A binder for the ribosomal silencing factor RsfS from Pseudomonadota faces a site of mixed chemistry. Strands, helices and loops place aromatic and aliphatic side chains beside charged ones, so covering nonpolar surface risks stripping water from groups that need a polar partner. Here a nanobody was edited against this site, and each candidate was compared with the running best. All structures and interface effects were predicted by computation, and none was measured.

Target sequence: MDSKEFKQFVIDKMEDLKARDIVDIDVSEKSTVTDNMLICSGNSKRHVVSIAQNVVYETKQAGHAPLSVEGQQEGEWVLVDLGEIVVHVMQDDTRDFYQLEKLWS

Starting nanobody: QVKLEESGGGLVQAGRSLRLSCAASEHTDGNYYLGWFRQAPGKERESVAVIIVNDRFISYADSVKGRFTISRDNAKKTLYLQMNSLKPEDTAVYYCAADPRPSRDSASWGQGTQVTVSS

Co-folded model of the target and the binder:
Amino acid sequence: MDSKEFKQFVIDKMEDLKARDIVDIDVSEKSTVTDNMLICSGNSKRHVVSIAQNVVYETKQAGHAPLSVEGQQEGEWVLVDLGEIVVHVMQDDTRDFYQLEKLWS
Amino acid sequence: QVKLEESGGGLVQAGRSLRLSCAASEHTDGNYYLGWFRQAPGKERESVAVIIVNDRFISYADSVKGRFTISRDNAKKTLYLQMNSLKPEDTAVYYCAADPRPSRDSASWGQGTQVTVSS
Repeated sequence: MDSKEFKQFVIDKMEDLKARDIVDIDVSEKSTVTDNMLICSGNSKRHVVSIAQNVVYETKQAGHAPLSVEGQQEGEWVLVDLGEIVVHVMQDDTRDFYQLEKLWS
Repeated sequence: QVKLEESGGGLVQAGRSLRLSCAASEHTDGNYYLGWFRQAPGKERESVAVIIVNDRFISYADSVKGRFTISRDNAKKTLYLQMNSLKPEDTAVYYCAADPRPSRDSASWGQGTQVTVSS
């Protein structure tokens, strides 16, 4: 699966669990560690964890197991590191608090 | 909850440099998020620079990229913001923030330090 296909696959898995306000940011010129940042919102801690867990499960089944997953216990902000893609699943107020996406736009 | 105290602000001429420091009461090497924010009068708070997940991700606002550098010294429990080539538009109160876990309830930030850049 090439990089463009993999990114769309990950977005599809976020959408399957009804992730809201998905933002795709190309950070390849700003980071030497990853190429894309995907940010989305969940409605609750449980929803955030469910979205992240679906991404973890489906990427693992597709042969692209995550390098790490952080924040599942808290459920306010879960980071799934897929190497060339990093996924941030956040509750709305937590997303507004940290303002990660404003750093890139 | 970690206590943070900013220092190093002041009045400086455009084109000069300042280094802001943020002293933490506890070690920051395990923090999920470390960052600098700024707020100018009449404007919304904006993120300036961040370190996420033990330096895995470091990023800067476009307006400061190439001029500002975020760093930390874990032995001194200190977060830094090196600000070079300062512009009047950089005038703001600068805040540091630290969060040992990805939860707003565990986040801490300081009271801010004023940076004023004159023409």

Numbering runs sequentially along each chain and follows no antibody scheme. CDR1, CDR2 and CDR3 denote the nanobody's binding loops.

## Candidate 1: position 32

With tyrosine 32 to glycine in CDR1, the binder was predicted to hold the target more loosely. The tyrosine had rested against target Glu70 and Trp77, and without it no reliable pose emerged. Glycine probably left this strand surface uncovered and made the loop more flexible.

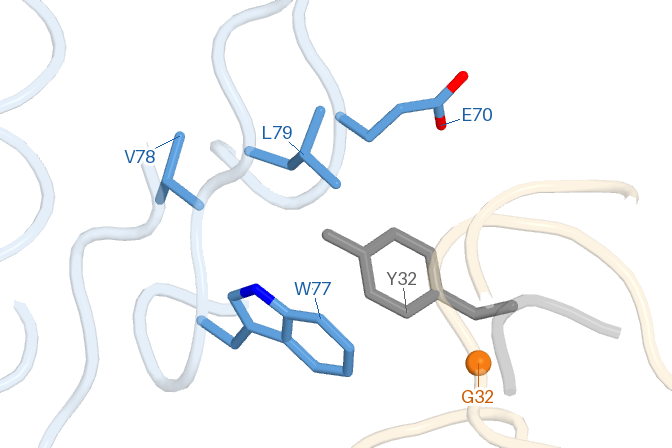
Tyrosine 32 to glycine near target Glu70, Trp77 and Leu79, with the old side chain gray, the new orange and target residues blue. Throughout, dashed lines are the polar contacts of just the one model drawn; the description keeps to bonds found in a majority of the models.

## Candidate 2: position 56

Changing arginine 56 to isoleucine in CDR2 was expected to weaken the complex. The arginine had touched target Val33 and formed a salt bridge with target Asp81. The variant could not be placed with confidence, plausibly because isoleucine offers nothing to a carboxylate.

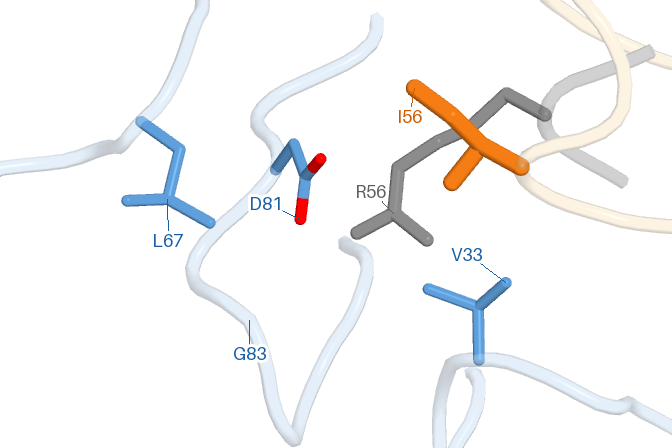
Arginine 56 to isoleucine near target Val33 and Asp81.

## Candidate 3: position 33

The CDR1 edit tyrosine 33 to serine rendered the binder less potent in the prediction. The ring had lain against target Trp77 and Tyr98. Serine, which gave no dependable pose, was presumably too small and polar to replace that aromatic packing.

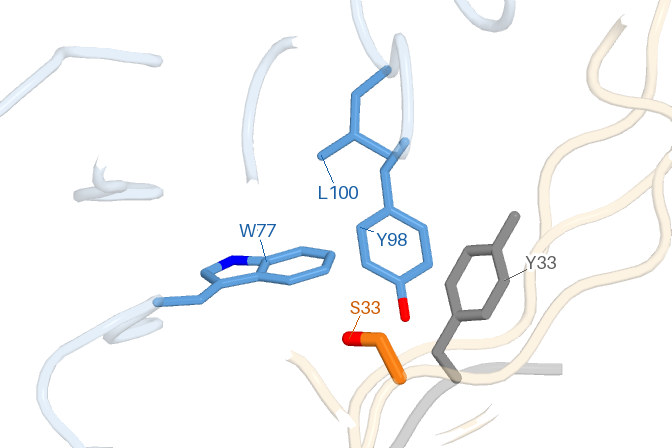
Tyrosine 33 to serine near target Trp77, Tyr98 and Leu100.

## Candidate 4: position 32

The variant tyrosine 32 to histidine was computed to roughly preserve affinity. Histidine kept the packing against target Glu70 and Trp77, hydrogen-bonded to their backbone and reached target Leu79. The pose shifted, bringing binder Ile52 onto target Trp104 but breaking the salt bridge between binder Asp62 and target Lys30. Such gains and losses may have cancelled, and the starting design remained the running best.

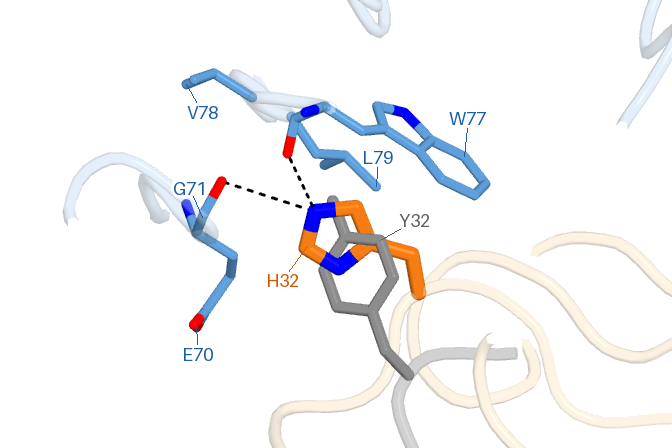
Tyrosine 32 to histidine near target Glu70, Trp77 and Leu79.

## Candidate 5: position 53

Examined computationally, valine 53 to tyrosine in CDR2 appeared to be a downgrade. The valine had only grazed target Leu79, and the tyrosine variant found no convincing pose. The larger ring may not have fitted against the strand.

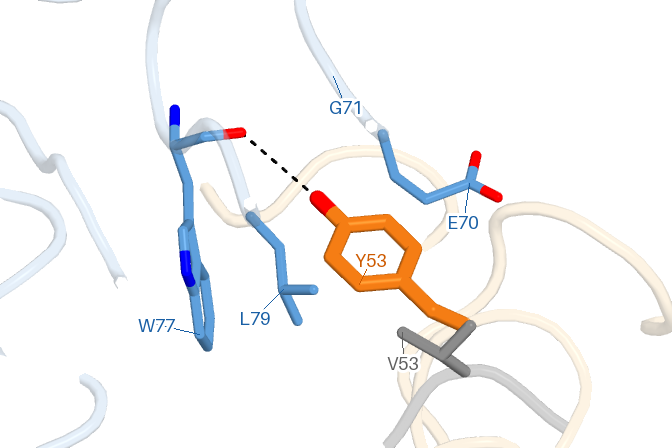
Valine 53 to tyrosine near target Trp77 and Leu79.

## Candidate 6: position 32

Compared with the running best, the binder carrying tyrosine 32 to isoleucine showed a large gain in predicted affinity. Isoleucine covered target Leu79 as well as Glu70 and Trp77. The pose shifted so that binder Tyr33 reached target Leu100 and framework Phe37 met target Tyr98 and Gln99, although some contacts with target Val33 and Thr34 were lost.

Histidine had also reached Leu79, so that contact alone could not explain the gain. A compact, nonpolar side chain probably seated the binder better as a whole. The edit was carried forward.

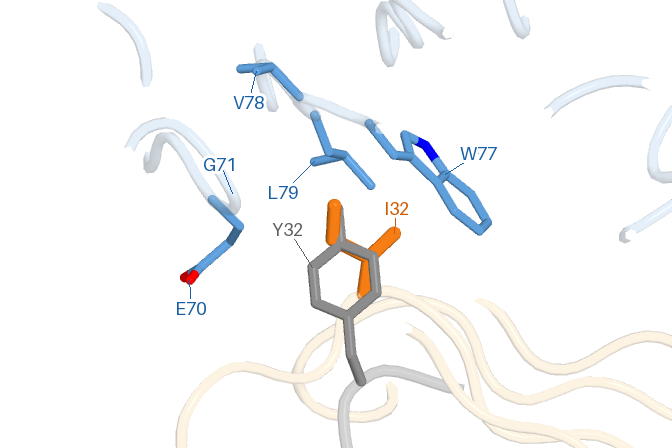
Tyrosine 32 to isoleucine near target Glu70, Trp77 and Leu79.

## Candidate 7: position 58

With isoleucine 58 to serine in CDR2, modelled binding became much looser. The isoleucine had merely brushed target Lys30, and serine made no lasting contact. Binder Tyr33 and Phe37, however, lost their recently gained packing. This suggested an indirect role for Ile58, perhaps in supporting the loop.

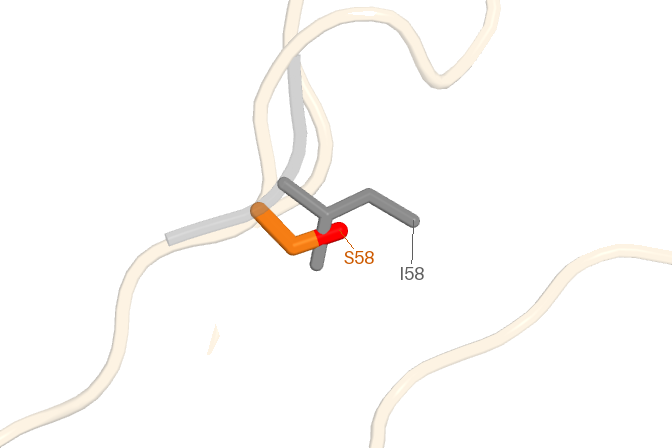
Isoleucine 58 to serine, with no target residue near enough to draw.

## Candidate 8: positions 57 and 59

Together, the CDR2 edits phenylalanine 57 to leucine and serine 59 to asparagine were expected to strengthen the complex. Phenylalanine had contacted target Val27, Ser31, Met37 and Trp104, whereas leucine met Val27, Thr34 and Trp104. Asparagine retained serine's packing on target Trp104, exchanged the hydrogen bond to that residue for one to the backbone of target Leu103, and touched target Lys30.

Elsewhere, binder Asn31 gained contact with target Glu70, and binder Val53 with target Val86. A flexible leucine and a longer polar side chain may have fitted this edge better, but their contributions could not be separated. Both were carried forward.

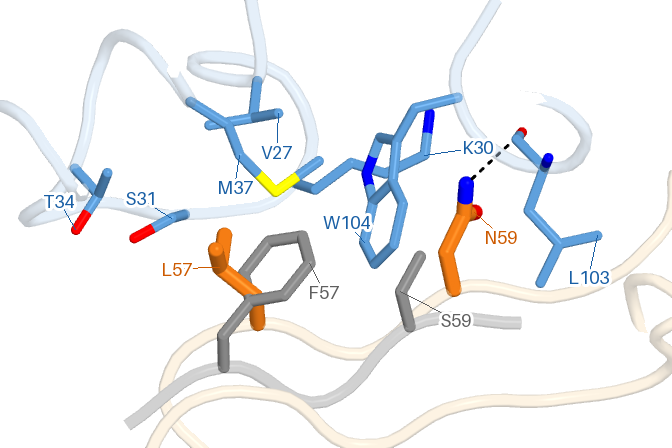
Phenylalanine 57 to leucine and serine 59 to asparagine near target Val27, Lys30, Leu103 and Trp104.

## Candidate 9: position 56

The edit arginine 56 to tyrosine left the binder far less potent in the model. Tyrosine still touched target Val33, but the salt bridge to target Asp81 disappeared, as did the new contacts of binder Asn31 and Val53. Taken with the isoleucine variant, this pointed to a need for positive charge.

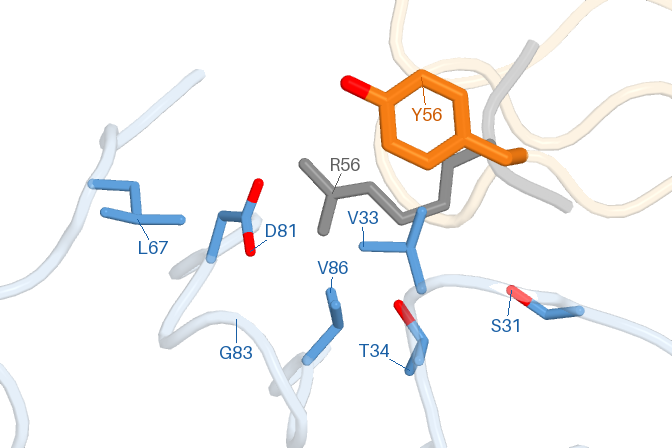
Arginine 56 to tyrosine near target Val33, Thr34 and Asp81.

## Candidate 10: position 104

The CDR3 variant arginine 104 to lysine was predicted to lower affinity sharply. Arginine had formed salt bridges with target Glu76 and Asp93. Lysine still lay against Glu76 and hydrogen-bonded to target Thr94, but made neither bridge, and binder Arg101 also lost its pairing with Asp93. In this pose, the broad guanidinium group apparently spanned the acids in a way that an amine could not.

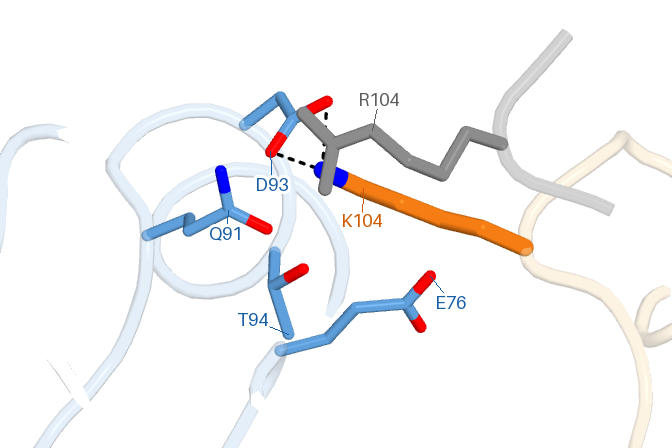
Arginine 104 to lysine near target Glu76, Asp93 and Thr94.

## Candidate 11: position 98

In the calculations, alanine 98 to valine in CDR3 made little difference. Both residues hydrogen-bonded to target Tyr98 through their own backbone, which probably explained the tolerance. Binder Leu57 gained contact with target Lys30, while binder Asp99 left target Trp77. Alanine was retained.

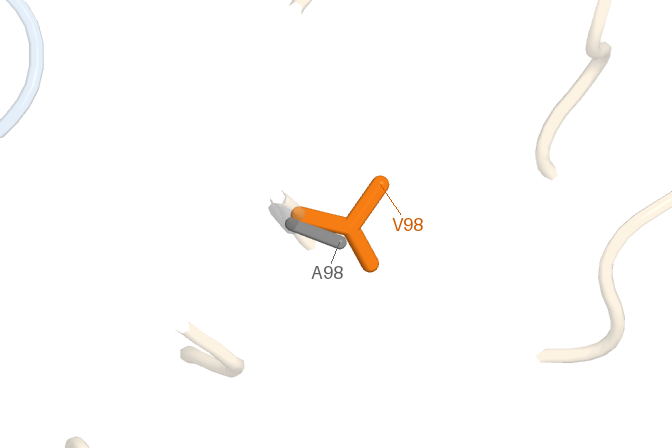
Alanine 98 to valine, with no target residue within drawing range.

## Candidate 12: position 57

Relative to the running best, the binder carrying leucine 57 to tyrosine showed a large loss of computed affinity. Tyrosine kept target Thr34 and Trp104, traded Val27 for Val33 and Val86, and hydrogen-bonded to target Asp81. Meanwhile, binder Ile52 lost target Trp104 and binder Val53 lost target Val86. The ring seemed to win its contacts by displacing its neighbours.

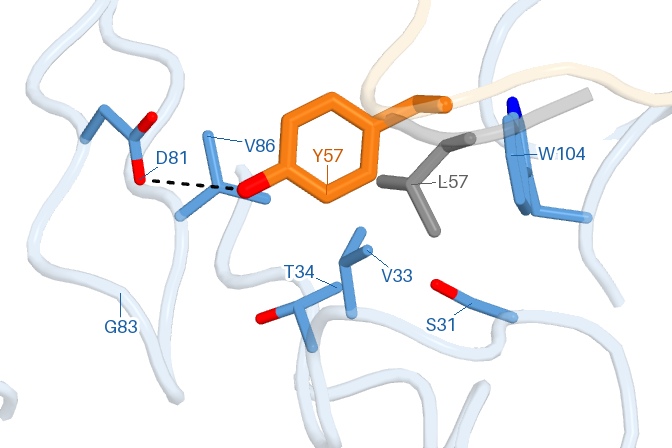
Leucine 57 to tyrosine near target Val33, Asp81, Val86 and Trp104.

## Candidate 13: position 53

With valine 53 to threonine, the binder was predicted to bind far more loosely. Valine had by now settled against target Leu79 and Val86, whereas threonine only skimmed Leu79 and Asp81. Framework Phe37 also lost its packing, although binder Pro100 gained some. Because valine and threonine are similar in shape, the likely cause was a hydroxyl placed against a hydrophobic patch.

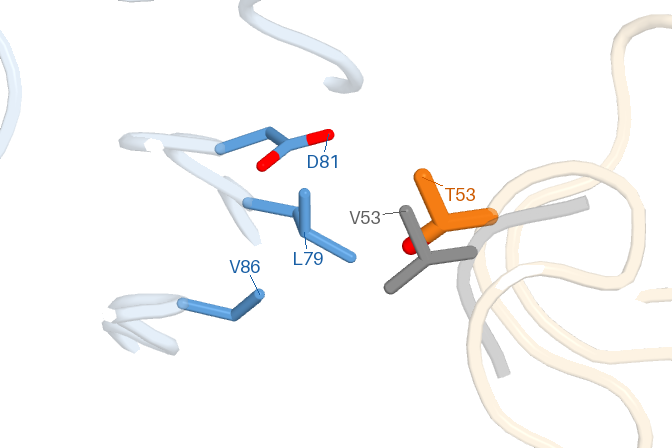
Valine 53 to threonine near target Leu79, Asp81 and Val86.

## Candidate 14: positions 31 and 104

Combining asparagine 31 to arginine in CDR1 with arginine 104 to asparagine in CDR3 was expected to weaken the complex greatly. Neither new residue held a stable contact, so the packing on target Glu70 and the salt bridges to target Glu76 and Asp93 were lost. Binder Tyr33, Phe37 and Val50 also gave up contacts. Losing the bridges plausibly contributed, but the effect could not be assigned to either edit alone.

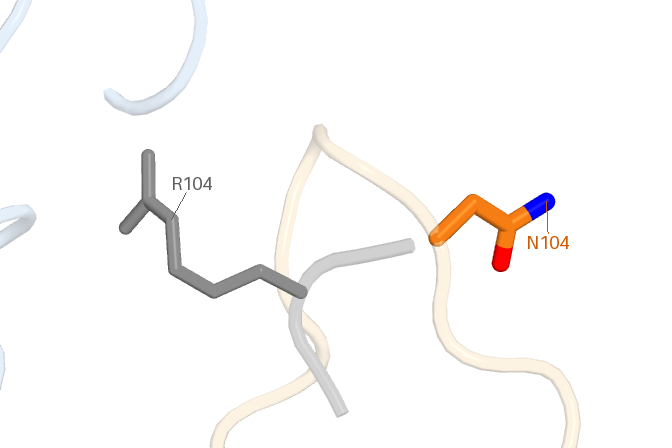
Arginine 104 to asparagine, with the old binder laid onto the new pose and no target residue near enough to draw.

## Candidate 15: positions 56 and 57

The paired edits arginine 56 to phenylalanine and leucine 57 to glutamine gave a binder of much lower predicted potency. No trustworthy pose was obtained. The pair removed the charge facing target Asp81 and put a polar amide where leucine had met target Val27, Thr34 and Trp104. Either change could have been responsible.

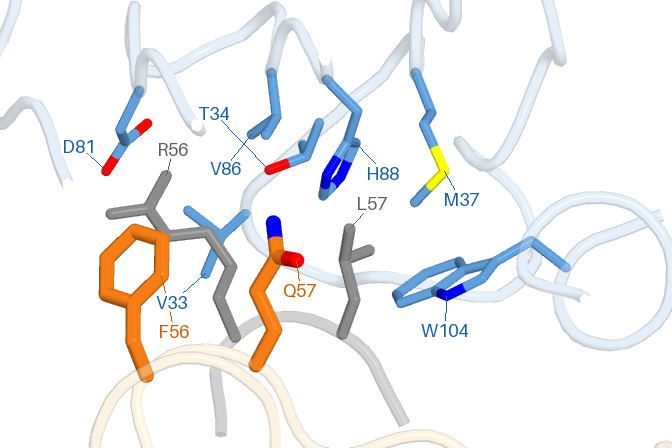
Arginine 56 to phenylalanine and leucine 57 to glutamine near target Val33, Asp81 and Trp104.

## Candidate 16: position 50

The CDR2 variant valine 50 to alanine was computed to enhance affinity. Valine had touched target Leu103 and Trp104, and alanine kept only Trp104. Framework Ser47, however, regained a backbone hydrogen bond to target Gln99 that it had made in the starting design. The smaller side chain may have let the framework approach the helix more closely. The edit was carried forward.

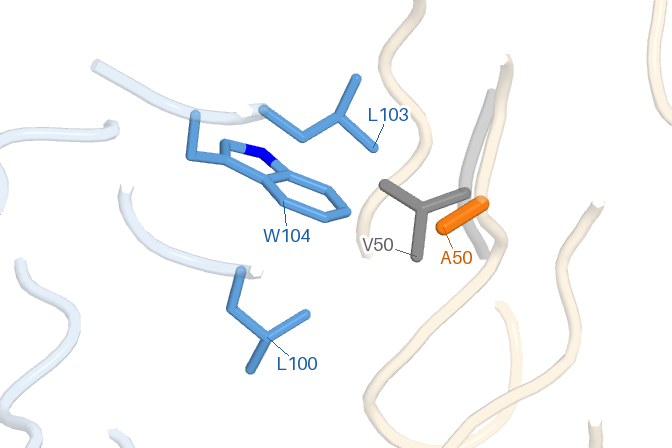
Valine 50 to alanine near target Leu100, Leu103 and Trp104.

## Candidate 17: position 104

Modelled on this new running best, arginine 104 to lysine left binding about the same. Here the arginine lay near the like charge of target Lys45 instead of bridging the acids, and lysine made no persistent contact. The edit that had been costly in candidate 10 therefore seemed to have no salt bridges left to break. Arginine was retained.

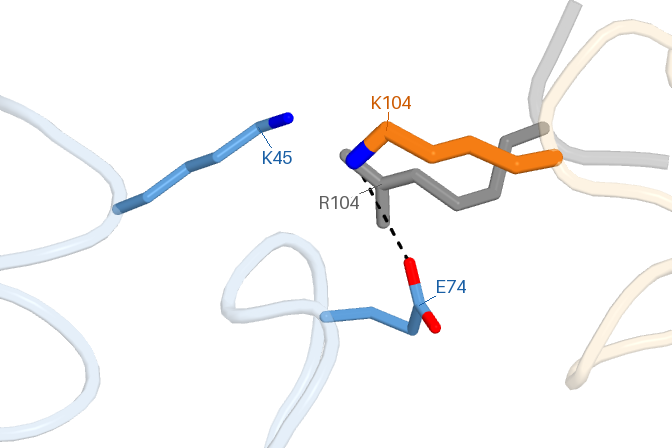
Arginine 104 to lysine near target Lys45 and Glu74.

## What the target favored

The best design overall was candidate 16, which combined tyrosine 32 to isoleucine, valine 50 to alanine, phenylalanine 57 to leucine and serine 59 to asparagine. Its interface was modelled with confidence, and it was predicted to bind far better than the starting nanobody.

Final sequence: QVKLEESGGGLVQAGRSLRLSCAASEHTDGNIYLGWFRQAPGKERESVAAIIVNDRLINYADSVKGRFTISRDNAKKTLYLQMNSLKPEDTAVYYCAADPRPSRDSASWGQGTQVTVSS

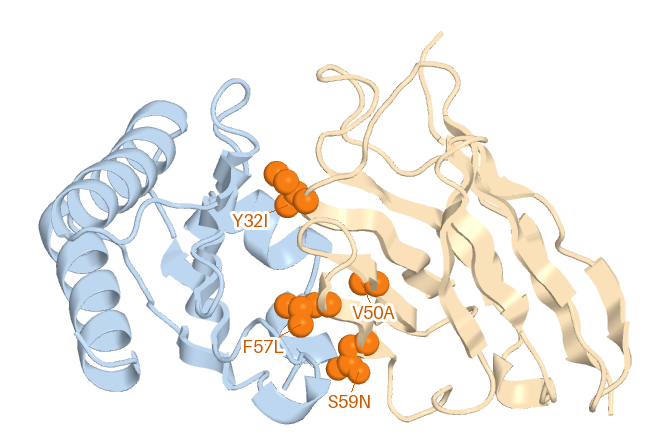
The final complex, with the target pale blue, the binder pale orange and side chains that differ from the start as orange spheres.

The predictions favored a well-fitted hydrophobic centre. On the target's strands, Trp77, Leu79 and Val86 were best served by branched, nonpolar side chains at binder positions 32 and 53. Binder Tyr33 linked target Trp77 to Tyr98 and Leu100, while framework Phe37 and Trp109 covered target Tyr98 and Phe97, respectively. Around target Trp104, the models preferred a small residue at binder position 50 and the pairing of Leu57 with Asn59, with Ile58 kept as a likely support.

At the rim, the predictions favored arginine at binder position 56, opposite target Asp81, whereas binder Arg104 appeared to matter only when the pose let it reach target Glu76 and Asp93. They disfavored stripping the side chains at binder positions 32 and 33, placing tyrosine at 53 or 57, introducing a small polar residue at 53 or 58, and removing the charge at 56.